# Editing a minibinder against lumazine synthase

The binder covers a mostly helical face of 6,7-dimethyl-8-ribityllumazine synthase from a Gammaproteobacteria bacterium. Aromatic and small hydrophobic side chains share this surface with a glutamate, and loops and polar residues line its edges. All structures and binding effects here come from computation, not measurement.

Target sequence: MSKEKYNILVISSEFNEDIVNNLYVGVKKCFENKKVLADIKEIKVPGAFELPYMAKQALDNNSKNIDCIITLGCVIKGETAHFEFISSACANALAQLTLQSKVPIMFGVITTYNKSQALDRSKTNFDNKDNLNIGYNVANAAIKTLITLKEI

Starting minibinder, 93 residues: GFFVFKGSIKDMTPEDLEKYYKHMYQWYLSLLEKAGSKELVEKLKKKFEAFLKDFRENGAKLTPKENIMAFEDFMGDFLHEDGALPVVLAALQ

Every edit is to the binder. Each trial is compared with the working design, the best so far.

## 1. H23M and M24V

In the binder's first helix, His23 hydrogen-bonds to the target's Tyr53, while Met24 lies against that ring and Glu50. The modelled interaction gets much weaker, with no reliable binding arrangement. Methionine cannot replace the histidine's hydrogen bond and valine has less reach, so either edit could be responsible.

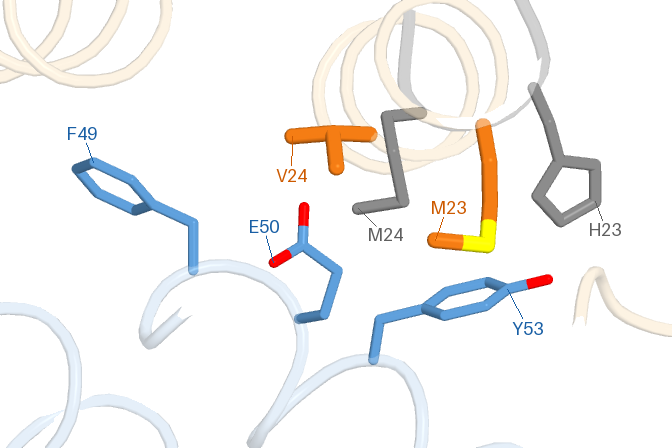
H23M and M24V near target Phe49, Glu50 and Tyr53, with old side chains gray, new ones orange and target residues blue. The close-ups each come from a single predicted structure, whose polar contacts are dashed; the text follows the consensus of the predictions, so the two can differ.

## 2. Y20W and L92Y

Tyr20, in helix 1, touches the target's Pro46 and hydrogen-bonds to Glu50; Leu92, in helix 4, rests on target Ala93. The pair comes out behind in the prediction. The new rings also reach target Tyr53 and Gln96, respectively, but the hydrogen bond to Glu50 disappears, as does binder Ile9's contact with target Phe15. Extra bulk may not repay those losses.

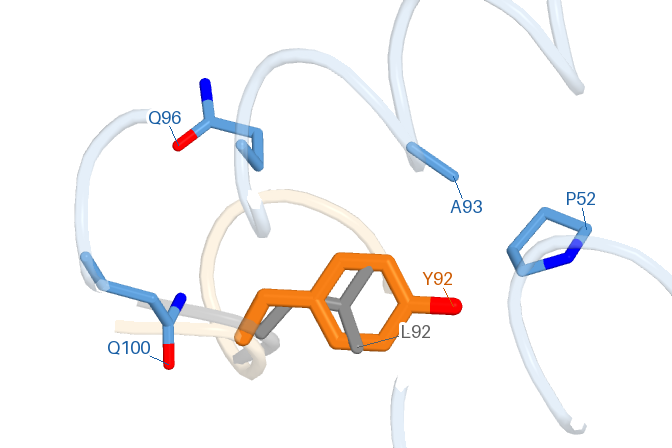
L92Y beside target Pro52, Ala93, Gln96 and Gln100.

## 3. M24S and E72D

Met24 covers the target's Glu50 and Tyr53. Glu72, in helix 3, touches target Phe15 and Phe49, close to the like-charged Glu50. This variant falls behind in the prediction and cannot be placed with confidence. Both side chains shorten, probably giving up packing while keeping the charge repulsion.

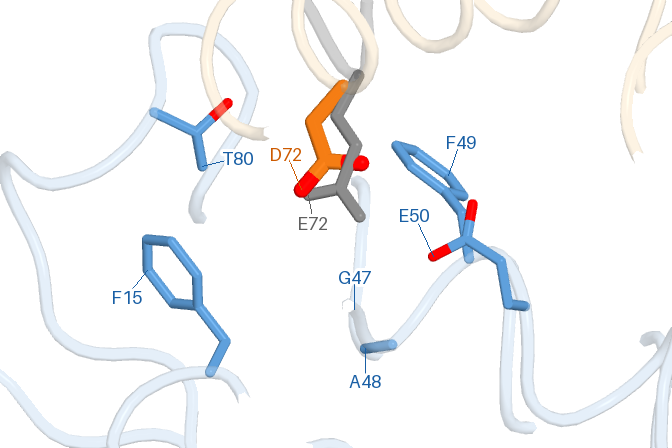
E72D with target Phe15, Gly47, Ala48, Phe49, Glu50 and Thr80.

## 4. K65R and L89A

Lys65, in helix 3, leans on the target's Phe15, and Leu89, in helix 4, on Asn92 and Ala93. The modelled interaction weakens sharply, leaving the binder's position uncertain. Arginine preserves the charge whereas alanine removes most of a hydrophobic side chain, making L89A the likelier, though unproven, cause.

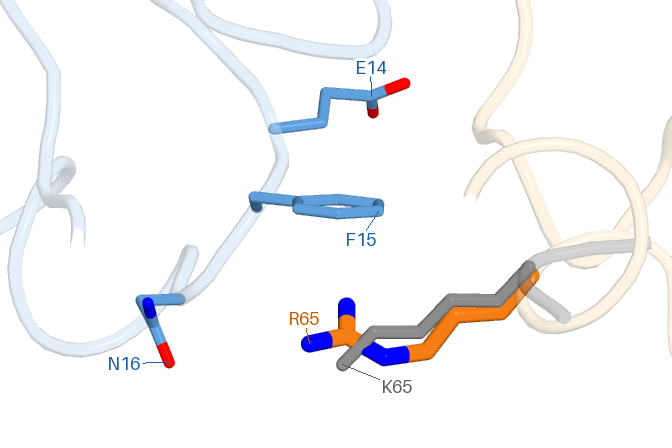
K65R next to target Glu14, Phe15 and Asn16.

## 5. I68R and E72D

Ile68, in helix 3, sits against the target's Phe15 and Pro46, and Glu72 against Phe15 and Phe49. The prediction puts this variant behind. Arg68 keeps its neighbours and forms a salt bridge with target Glu50, and binder Lys10 gains one with target Glu17. However, Asp72 and Ile9 both lose target Phe15, suggesting that new charge pairs do not offset poorer coverage of that ring.

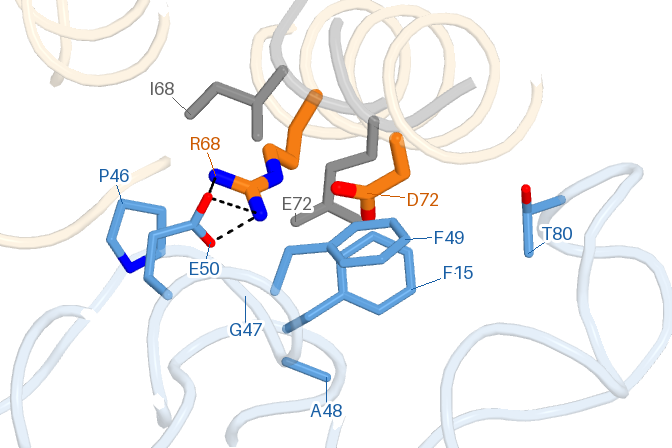
I68R and E72D among target Phe15, Pro46, Phe49 and Glu50.

## 6. D77N and L92K

Asp77, in helix 3, has a backbone hydrogen bond with the target's His82. Leu92 has one with Gln100 and also contacts Ala93. The modelled interaction gets far weaker, and no dependable pose emerges. Lysine's charge may suit the small nonpolar alanine poorly, though removing the aspartate's charge could matter too.

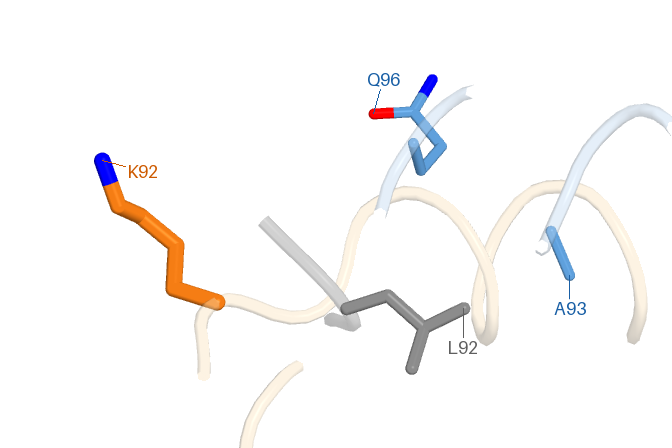
L92K, overlaid on the earlier design's pose, near target Ala93 and Gln96.

## 7. S8H and E81N

Ser8, in the opening loop, grazes the target's Glu14, and Glu81, in helix 3, grazes His82. Together the edits come out behind in the prediction. His8 hydrogen-bonds to Glu14 and binder Phe5 gains contacts, while Asn81 stays peripheral. Binder Asp73 and Asp77 lose backbone hydrogen bonds to His82, which may contribute, but the contacts give no clear explanation.

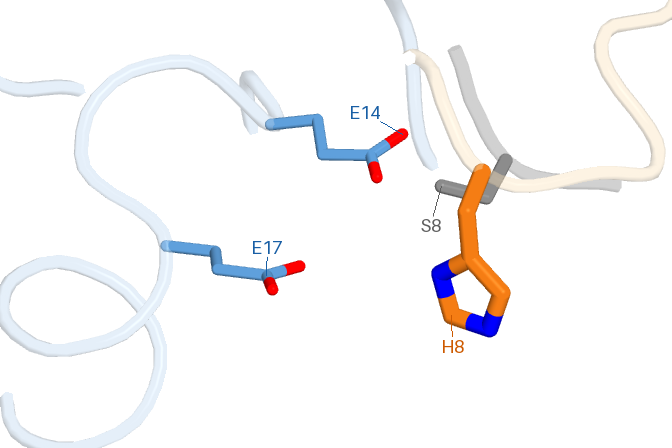
S8H beside target Glu14 and Glu17.

## 8. G76A and H80E

In helix 3, Gly76 only brushes the target's Phe49, His82 and Phe85, while His80 rests on Phe85. The modelled interaction gets stronger, and this becomes the working design. Ala76 now nestles against those rings, and Glu80 keeps the Phe85 contact. The added methyl plausibly fills a gap and steadies the helix, although neither edit is tested alone. The gain comes despite losing the same His82 backbone bonds as in trial 7.

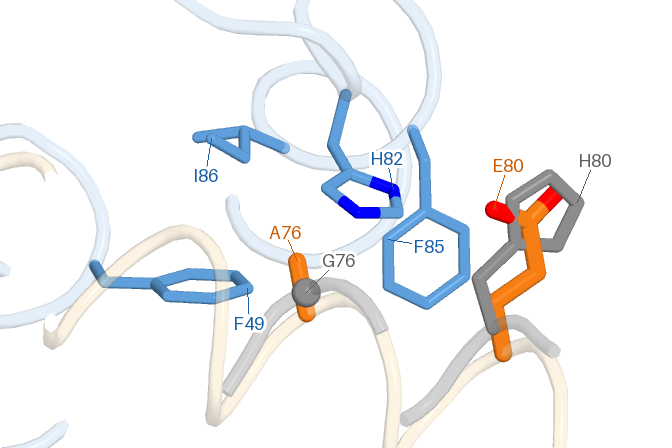
G76A and H80E with target Phe49, His82, Phe85 and Ile86.

## 9. F3M and S8L

In the opening loop, Phe3 skims the target's Tyr53 and Met54, and Ser8 skims Glu14. The result is a weaker modelled interaction. Met3 finds no lasting partner, and Leu8 only brushes target Glu14 and Glu17, acidic neighbours that probably offer a leucine little.

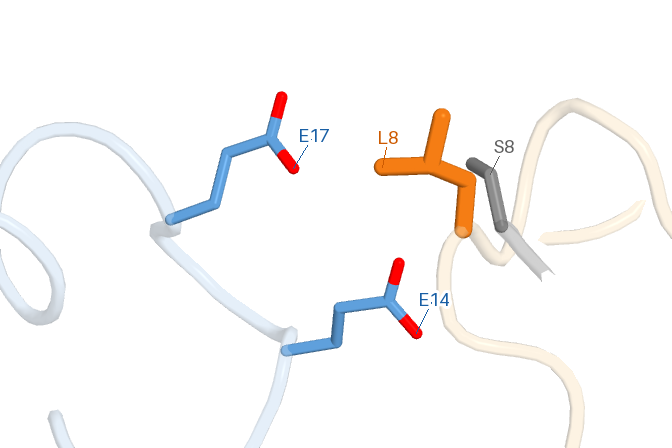
S8L near target Glu14 and Glu17.

## 10. F2R and M24Q

Phe2, in the same loop, lies against the target's Gln57, and Met24 against Glu50 and Tyr53. This pair comes out far behind in the prediction. Arg2 makes no stable contact, and Gln24 hardly engages methionine's partners. Valine, serine and glutamine at 24 have all accompanied setbacks, suggesting a need for length and hydrophobicity together, though each came with another edit.

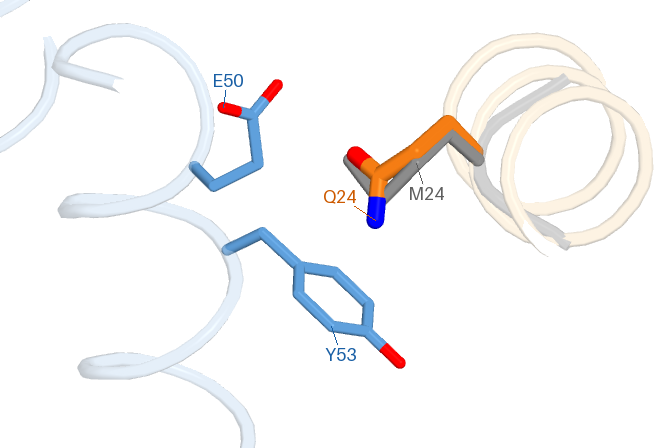
M24Q facing target Glu50 and Tyr53.

## 11. F2R and I9E

Phe2 touches the target's Gln57. Ile9, also in the loop, covers Glu14, Phe15 and Pro46, with a backbone hydrogen bond to Glu14. The modelled interaction weakens. Arg2 again lacks a partner, and Glu9 keeps the bond but loses Pro46. Despite new helix 3 contacts, an acid seems ill suited to this largely nonpolar spot beside a glutamate.

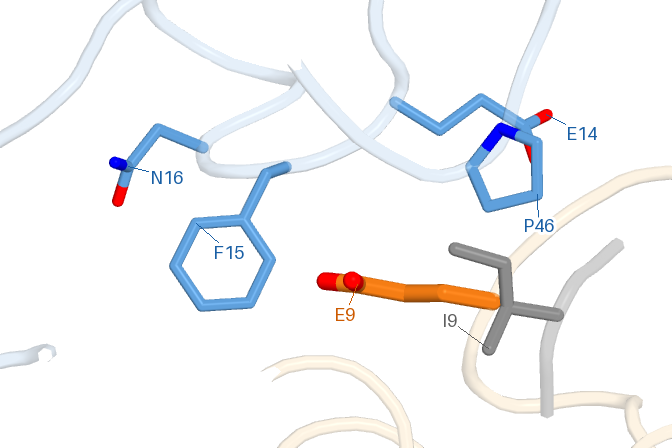
I9E with target Glu14, Phe15, Asn16 and Pro46.

## 12. S8H and I9E

Ser8 lightly touches the target's Glu14, while Ile9 sits on Glu14, Phe15 and Pro46. In the prediction, the variant lands behind. His8 makes only glancing contact this time, and Glu9 retains just its backbone hydrogen bond. Lost isoleucine packing is again a likely cost.

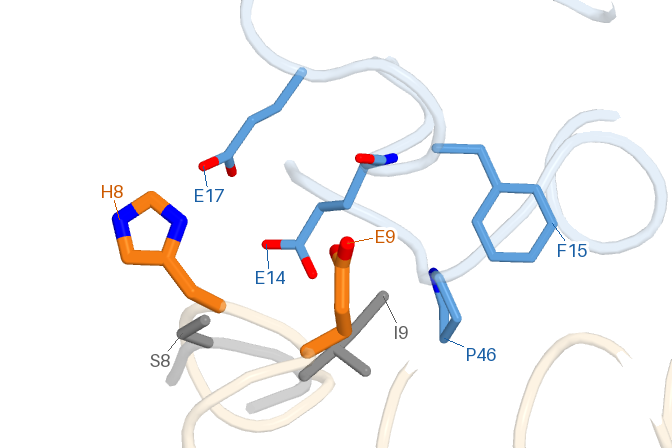
S8H and I9E near target Glu14, Phe15, Glu17 and Pro46.

## 13. E72H and Q93N

Glu72 now touches the target's Phe49, still close to Glu50, and the terminal Gln93 skims Gln96 and Gln100. The pair comes out ahead in the prediction and is carried forward. His72 contacts Phe15 and Phe49 and hydrogen-bonds to Glu50, while Asn93 remains marginal. Unlike aspartate, histidine exchanges repulsion for a hydrogen bond, the likeliest source of the gain, though it is not isolated.

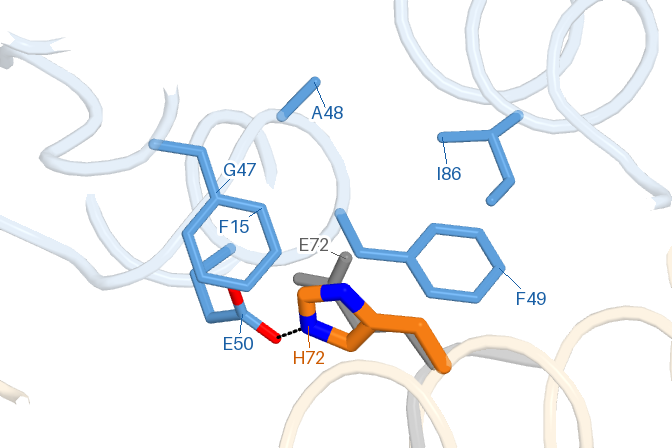
E72H amid target Phe15, Phe49, Glu50 and Ile86.

## 14. Y20R and L79Y

Tyr20 meets the target's Pro46 and hydrogen-bonds to Glu50; Leu79, in helix 3, contacts Phe49 and Phe85. The modelled interaction becomes much weaker, without a trustworthy pose. Arginine could in principle pair with Glu50, but may fit worse than the ring, and tyrosine may crowd the phenylalanines.

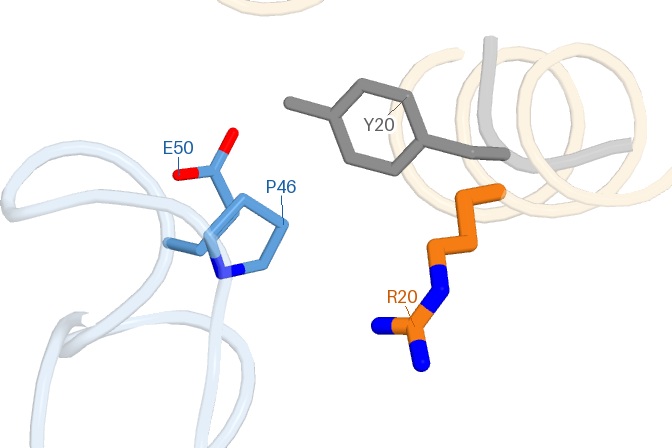
Y20R beside target Pro46 and Glu50.

## 15. L79K and L89F

Leu79 rests on the target's Phe49 and Phe85, and Leu89 on Asn92 and Ala93. These edits leave the design behind in the prediction. Lys79 loses Phe49, and Phe89 gains no new partners. Binder Tyr20 and Leu85 also slip off target Pro46 and Ala89, respectively. Alongside trial 14, this hints that 79 suits a medium-sized nonpolar residue.

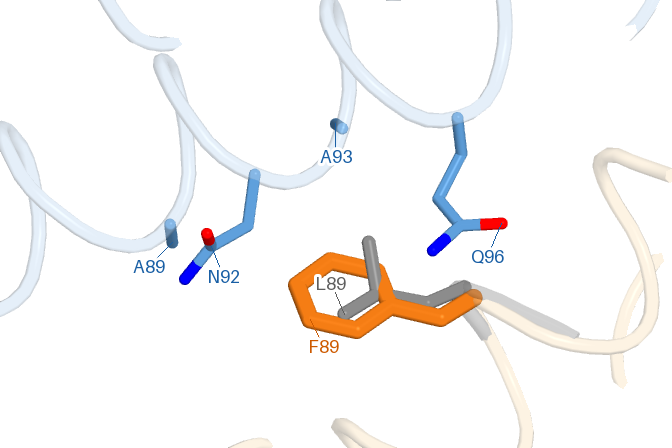
L89F with target Ala89, Asn92, Ala93 and Gln96.

## 16. F3P and V4L

Phe3 brushes the target's Tyr53 and Met54, while its loop neighbour Val4 has no persistent target contact. The modelled interaction strengthens, and both edits are kept. Pro3 only grazes Met54, and Leu4 still has no partner. The contacts do not explain the gain; proline may stiffen the loop.

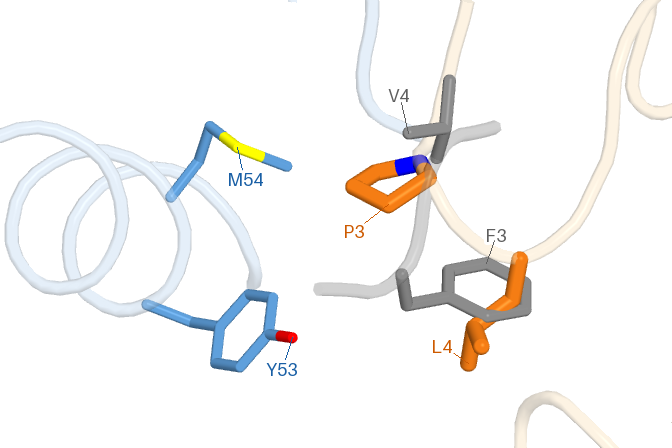
F3P and V4L near target Tyr53 and Met54.

## The resulting design

The best design carries F3P, V4L, E72H, G76A, H80E and Q93N. It comes out far ahead of the start in the prediction, with a confidently modelled interface.

Final sequence: GFPLFKGSIKDMTPEDLEKYYKHMYQWYLSLLEKAGSKELVEKLKKKFEAFLKDFRENGAKLTPKENIMAFHDFMADFLEEDGALPVVLAALN

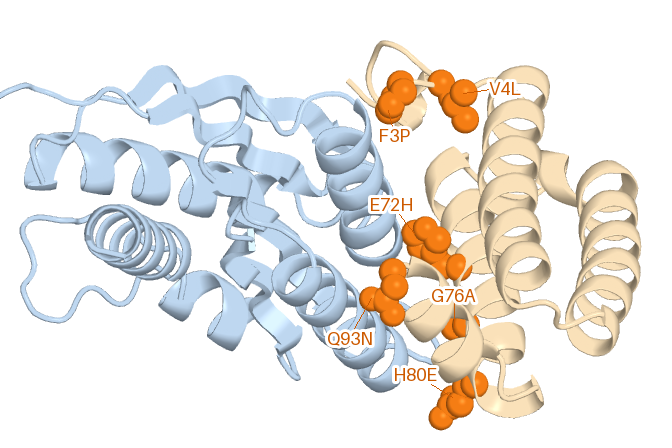
The final complex, with the target pale blue, the binder pale orange and changed side chains as orange spheres.

## What this target wants

Since edits came in pairs, single-position preferences are inferences. The predictions favor hydrophobic cover for the target's rings: binder Ile9 and Ile68 on Phe15 and Pro46, Met24 on Tyr53, and small Ala76 with Leu79 around Phe49 and Phe85. Leucines at binder positions 89 and 92 suit the patch around target Ala93.

They also favor side chains that both pack and hydrogen-bond: binder Tyr20 and His72 at target Glu50, and His23 at target Tyr53. Avoid an acid at binder position 72, a short or polar residue at 24, and charges at 9, 79 or 92. Larger rings and added salt bridges do not by themselves ensure stronger predicted binding.